Substitutions in a minibinder against a DUF402 protein

The target was a bacterial DUF402 domain-containing protein.

Target sequence: MRLQDTPPGDAPASLPRYREVKVKPGGAELAYETDLVHRDRTLVIVRFLMRHGGGPPRLPVEVPAGSVSYGYFWARRPYNVYRWLRADGTLIAHRFDAVTEVRIAGDSVRYRDLALDWWALPDGTLLEEDRDELEALATSGALSATDVERANEAARQVFSRYRHIIDEVVALERRYVSA

Starting binder sequence: MKELFKTKNEDKAFEFLYDYGLKRGIKVQAIKHPDYLENEEEIVQGFKSKNTDKIFYIAKNKDGEYILYEL

The two are predicted to dock like this:
Amino acid sequence: MRLQDTPPGDAPASLPRYREVKVKPGGAELAYETDLVHRDRTLVIVRFLMRHGGGPPRLPVEVPAGSVSYGYFWARRPYNVYRWLRADGTLIAHRFDAVTEVRIAGDSVRYRDLALDWWALPDGTLLEEDRDELEALATSGALSATDVERANEAARQVFSRYRHIIDEVVALERRYVSA
Amino acid sequence: MKELFKTKNEDKAFEFLYDYGLKRGIKVQAIKHPDYLENEEEIVQGFKSKNTDKIFYIAKNKDGEYILYEL
């Protein structure tokens, strides 16, 4: 019997490690170890297994142990997307974060967090969070006027197009993630 | 229902609502909505104000126009 390498989506345990680095307003860095699903010059897709459940603060839904987050990072867009799935593949939610200065490298993706974020629930609800934090950070000078404009551009795009961005993410999932 | 805006471009209808709310201090949130208005136009998306009693719909008519309504 002959062993052959299989196309993407066939051997998830063999995915390369990849680092996600979030730079918070004020400069603190948060690093996450992830699995690399796809990388090109304009887009990185990563997978993060939530072995113990939970999630980021203020998550509007329960995230069971064994859930998976697929992160989508575009070099030129003012937002990232995270698609959260239960172990059986059912949708939990989508998260959008306002970002700037996304840098895709061979072993990592790095970006600056701009405070605003959104949860898109399966029923079509879109929840915007942390606008008061954005305003406070602008007042303190931790985010520049250019940063605030970038965050507000993300807000306009997400509010107006989140349903279509999700459709795009589902198509990317079909192409690069699903077997 | 009060018609606020009409366009053939879906994104423009959403952008109009966003800007309308921003200028007036109305914080709109997309919500679950019925399939149709009383006039039988298809609802594309429903919204509520987080800080007033306002409800909005973006609906699509038979001519392919998107209409923003305030209730």

Every structure, gain, loss and tie described here was computed rather than measured.

In the first design, K32P probably raised affinity for the target, according to the model. The binder's loop residue K32 had only grazed target D123 and T125, whereas proline rested against D123. Binder E15 also lost its contact with target R156. Proline restricts the backbone, so it may have steadied the loop beside the target. This design became the parent.

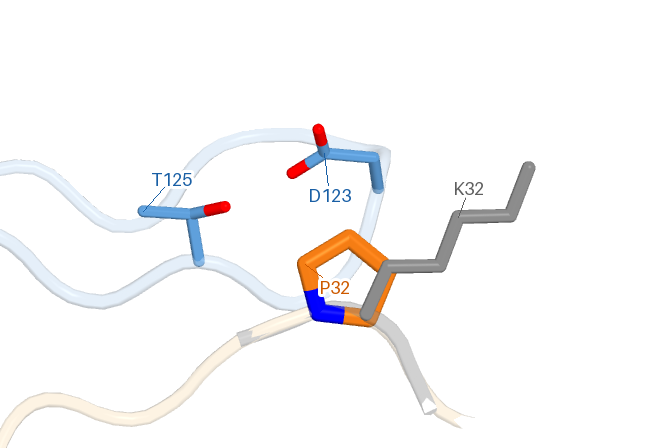
K32P beside target D123 and T125, with the old side chain in gray, the new one in orange and target residues in blue. Throughout, dashed lines are the polar contacts of just the one model drawn; some don't hold up in repeat predictions, and the text doesn't count them.

Swapping in Q29M+K60R was predicted to leave a weaker binder. In the parent, Q29 on the second strand brushed target T125, L126 and L127, and K60 on the fourth strand had no lasting target contact. The variant could not be placed reliably on the target, so no contacts explained the loss. Neither substitution was kept.

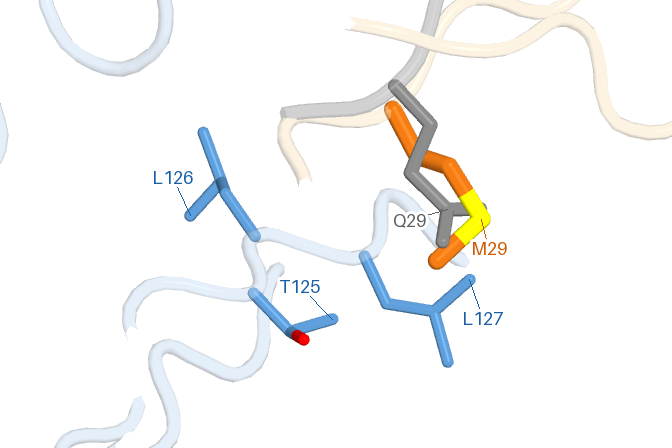
Q29M with target T125, L126 and L127.

Against the parent, Q29M+K50R likely lost on predicted binding. Binder M29 settled against target L127. In a binder loop, K50 had skimmed target E128, while R50 lay against L127 and hydrogen-bonded to the E128 backbone. Binder F14 gained contact with target F159, and binder Y18 with E128, but binder E10 lost its hydrogen bond to target H164. With so much added contact, the reason for the decline was unclear. The parent stayed.

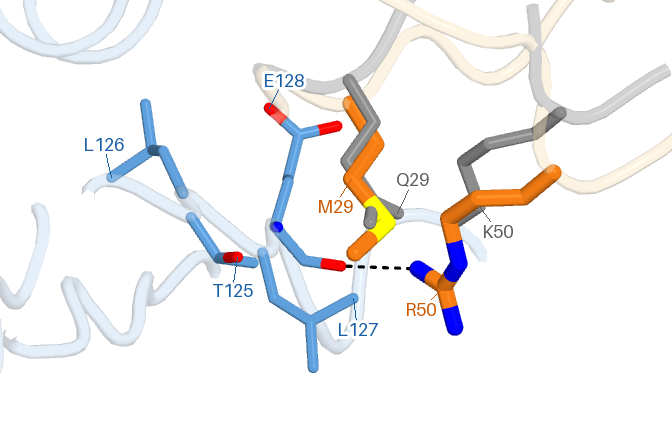
Q29M+K50R with target T125, L126, L127 and E128.

The Q29M+E40G variant's modelled grip was far looser than the parent's. Binder E40 sat in a loop with no steady partner on the target, and the variant had no trustworthy bound structure. Glycine may have made that loop too flexible, although this design could not separate its effect from that of Q29M. The pair was dropped.

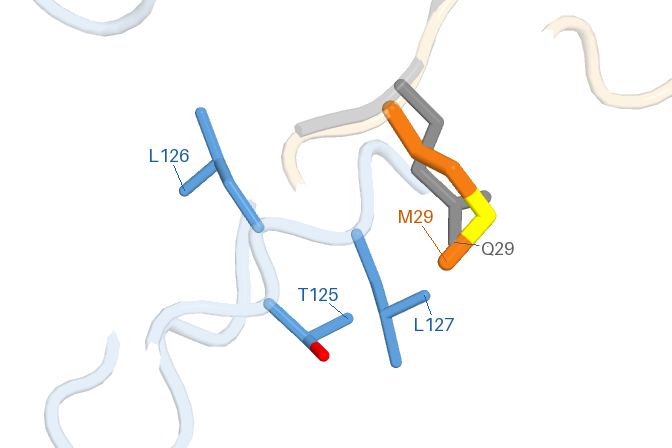
Q29M near target T125, L126 and L127.

The computed effect of D19E+A30W on binding was detrimental. In the parent, D19 on the first helix formed a salt bridge with target R156. Binder A30, on the second strand, made a backbone-to-backbone hydrogen bond with target L126 and touched target Y162. The variant's placement was uncertain. Tryptophan may have been too bulky where the backbones met, or the longer glutamate may have suited the salt bridge less well. Neither was retained.

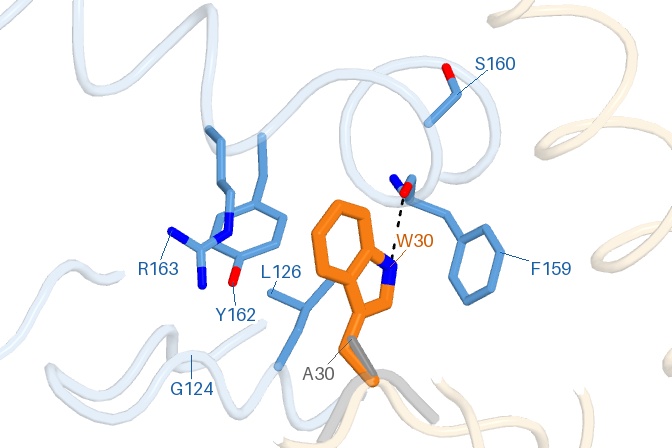
A30W among target G124, L126, F159, S160, Y162 and R163.

Per the model, I26L+K50R probably boosted affinity. Binder loop position 26 had no persistent target contact with either side chain. K50 had lightly touched target E128, and R50 held no steady contact in this structure. The contacts therefore did not explain the gain, and neither substitution could be credited alone. Both joined K32P in the new parent.

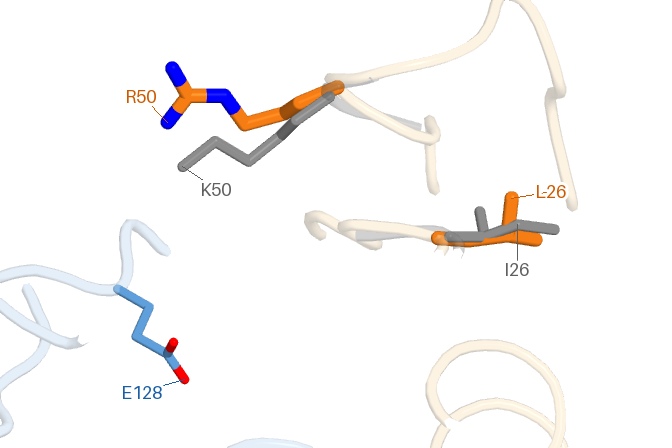
I26L+K50R with target E128.

Introducing K60R alone was expected to leave an equally good binder. Neither lysine nor arginine at this fourth-strand position engaged the target, and the positive charge was preserved, which could explain why so little changed. The parent kept K60.

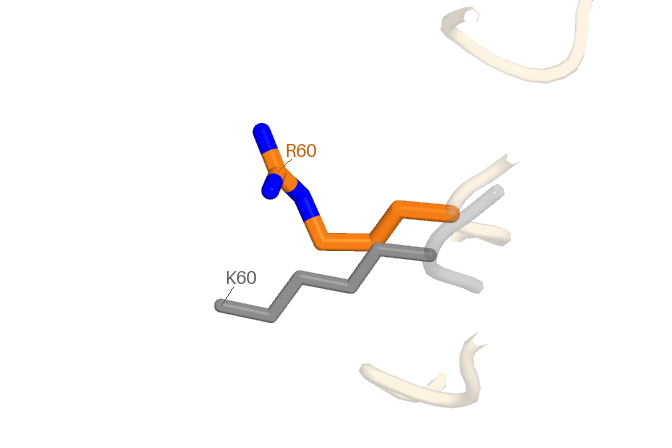
K60R, with no target residue near enough to draw.

Compared with the parent, E40G alone likely lost on computed binding. Neither residue made a stable target contact, so any cost was presumably indirect. Glycine allows many more backbone conformations than glutamate and may have loosened the binder's loop. E40 was kept.

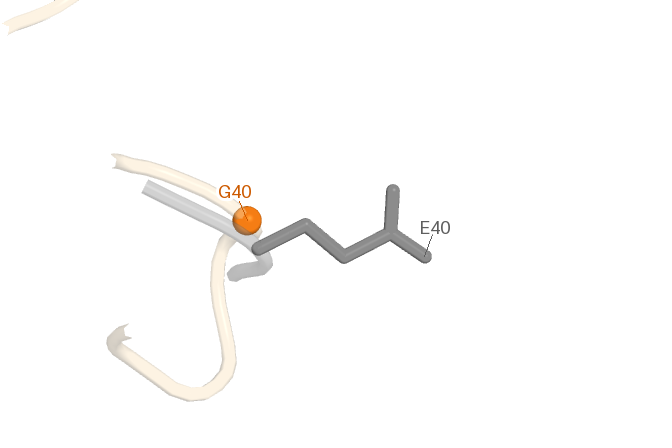
E40G, with no target residue within drawing range.

The A30I variant's predicted hold on the target was much looser than before. Binder A30 had paired its backbone with that of target L126, and with isoleucine no dependable complex emerged. The branched side chain may have kept the strands from approaching closely, a reading consistent with the earlier design containing A30W. Alanine stayed.

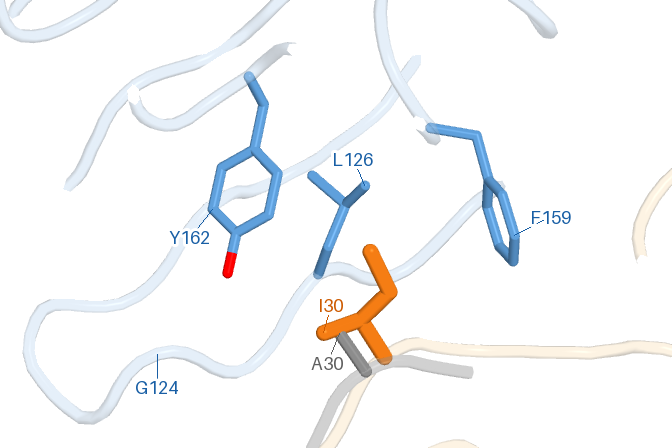
A30I among target G124, L126, F159 and Y162.

The modelled effect of E10Q+A30S on binding was strongly detrimental. Binder E10, on the first helix, had formed a salt bridge with target R163 and a hydrogen bond with target H164. Glutamine removed the charge needed for that bridge, while serine put a polar hydroxyl beside the backbone pairing with target L126. Either could have been responsible, and there was no reliable bound structure to distinguish them. The parent was unchanged.

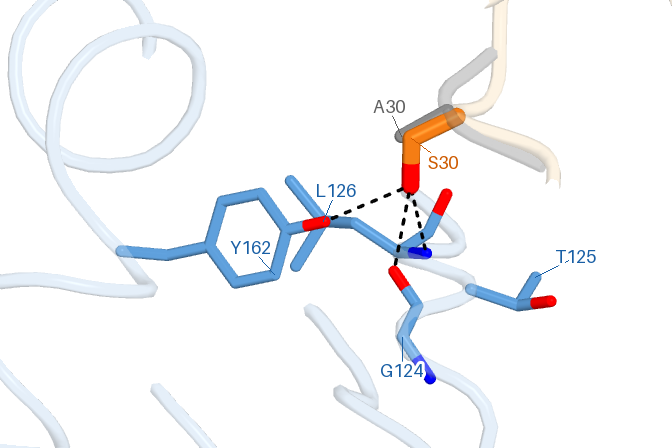
A30S with target G124, T125, L126 and Y162.

According to the model, Q29M+F56W probably raised affinity by a large margin. Where binder Q29 had only skimmed the target strand, M29 laid its flexible, nonpolar side chain against target L127. Position 56, on the binder's fourth strand, had no steady target contact before or after. Binder F14 gained packing against target F159, and binder Y18 gained both packing and a hydrogen bond with target E128.

The same gains had appeared with Q29M+K50R, and all three earlier designs containing Q29M had fared worse, so methionine could not take the credit alone. W56 may have helped through the binder's own fold, or M29 may have suited the newer parent. Both were carried forward.

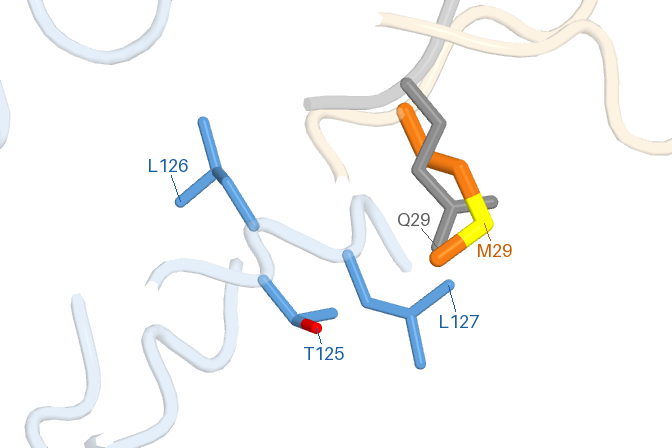
Q29M alongside target T125, L126 and L127.

Swapping in L22F+K27N was predicted to give a far weaker binder. Binder L22, on the first helix, had leaned on target R131, but F22 only brushed R131 and N152. Loop position 27 had no lasting target contact in either form. The recent contacts of binder F14 with target F159 and binder Y18 with target E128 disappeared, although binder E15 regained target R156. The larger, rigid ring may have shifted the helix, but a contribution from K27N could not be excluded. Both were discarded.

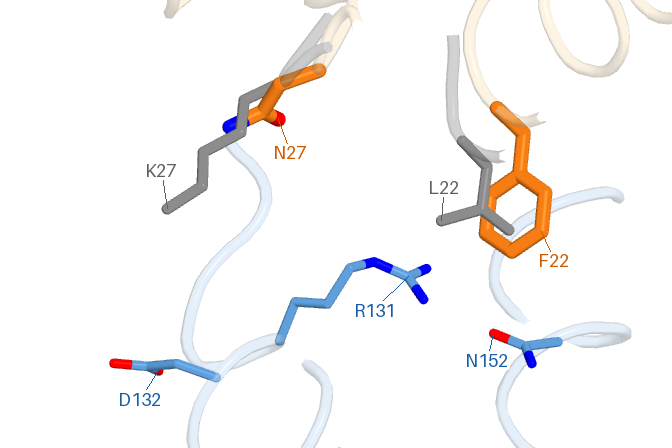
L22F+K27N with target R131, D132 and N152.

Against the parent, Y18E+R50E likely lost heavily on predicted binding. Binder Y18, on the first helix, had hydrogen-bonded to target E128 and R131 and nestled against E128, A155, R156 and F159. In this parent, R50 lay along target L127 and bonded to the E128 backbone. The variant could not be positioned with confidence. It lacked the aromatic ring and carried two new negative charges that target E128 may have repelled. It was not kept.

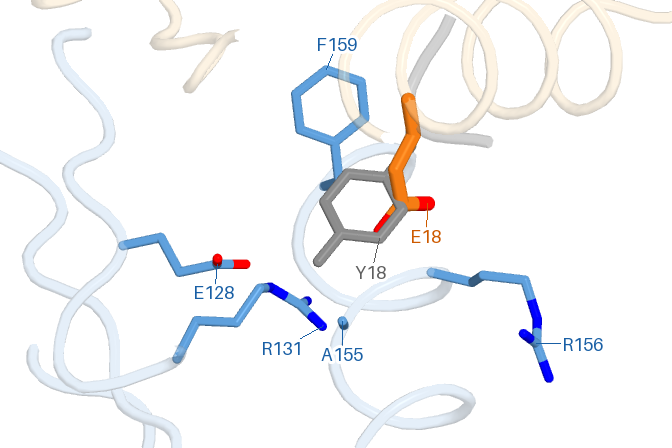
Y18E among target E128, R131, A155, R156 and F159.

With Y18E alone, the computed grip was far looser than the parent's, again without a credible bound arrangement. Replacing the tyrosine was thus enough for a large loss even with binder R50 intact. Glutamate presumably could not reproduce the ring's packing against target A155 and F159, and its charge was a poor match for target E128. Y18 stayed.

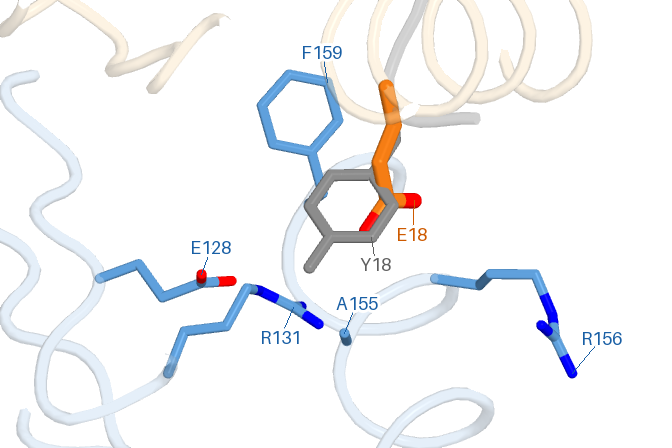
Y18E with target E128, R131, A155, R156 and F159.

The predicted effect of T52S on binding was favorable. This binder loop position held no steady target contact as either threonine or serine, so the interface offered no explanation. Losing a methyl group while keeping the hydroxyl may have eased the loop's conformation. This design became the parent.

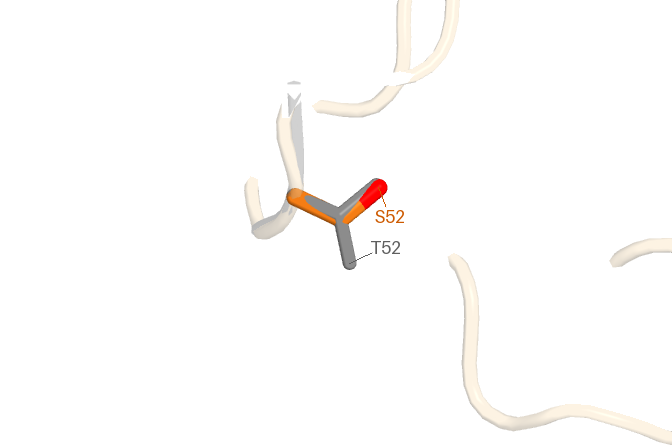
T52S, with no target residue close enough to show.

Per the model, E10Y+V28M probably lowered affinity sharply. Binder Y10 gave up the glutamate's salt bridge with target R163 and hydrogen bond with H164, instead bonding to the target S160 backbone and resting against R161 and H164. On the binder's second strand, M28 touched target F159 as valine had. Elsewhere, binder A30 gained contact with target Y162, and binder Q45 moved its hydrogen bond from Y162 to R163, which also bonded to the backbone of binder V44. Packing was lost between binder D11 and target R161, and between binder F14 and target R163. The missing charge pair may have outweighed the new contacts, though the longer methionine could also have disturbed the fit. Neither was adopted.

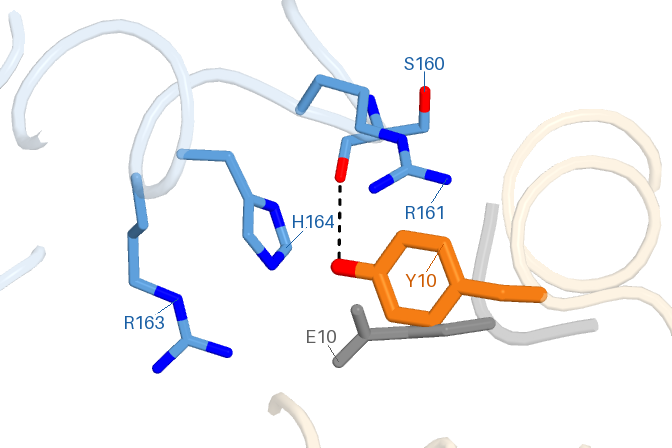
E10Y with target S160, R161, R163 and H164.

The best design overall carried I26L+Q29M+K32P+K50R+T52S+F56W. It was predicted to bind far better than the starting binder, and its interface was modelled with confidence.

Final binder sequence: MKELFKTKNEDKAFEFLYDYGLKRGLKVMAIPHPDYLENEEEIVQGFKSRNSDKIWYIAKNKDGEYILYEL

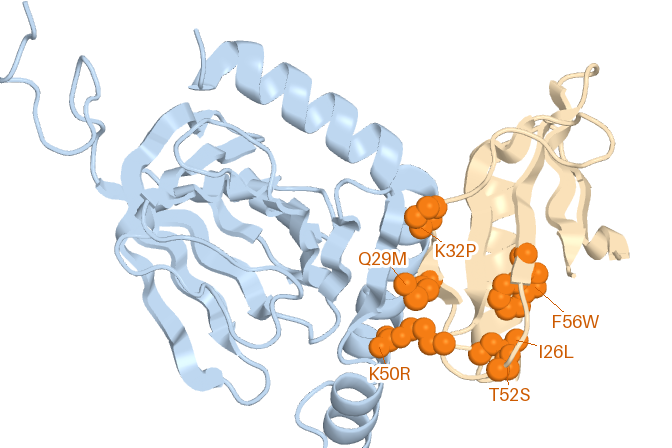
The whole final complex, with the target in pale blue, the binder in pale orange and the side chains changed from the start as orange spheres.

The predictions favored a binder that surrounded target F159 with aromatic and aliphatic side chains, here F14, L17, Y18, V28 and F47. Tyrosine suited position 18 because it combined ring packing with hydrogen bonds to target E128 and R131. Around this patch, the binder's acidic E10, D11 and D19 paired with target R163, R161 and R156, respectively, while binder L22 leaned on target R131 and binder Q45 hydrogen-bonded to target Y162.

Along the target's strand and adjoining loop, the favored binder had a small alanine at 30 for backbone pairing with L126, proline at 32 against D123, and methionine at 29 and arginine at 50 against L127. M29 and R50 helped only in particular combinations, arriving with W56 and L26, respectively. Serine was preferred at binder position 52 despite making no steady target contact.

The predictions argued against glutamate at binder position 18, a bulkier residue at 30 and glycine at 40. Removing the charge at 10 and placing phenylalanine at 22 also looked unfavorable, though that evidence came only from paired substitutions.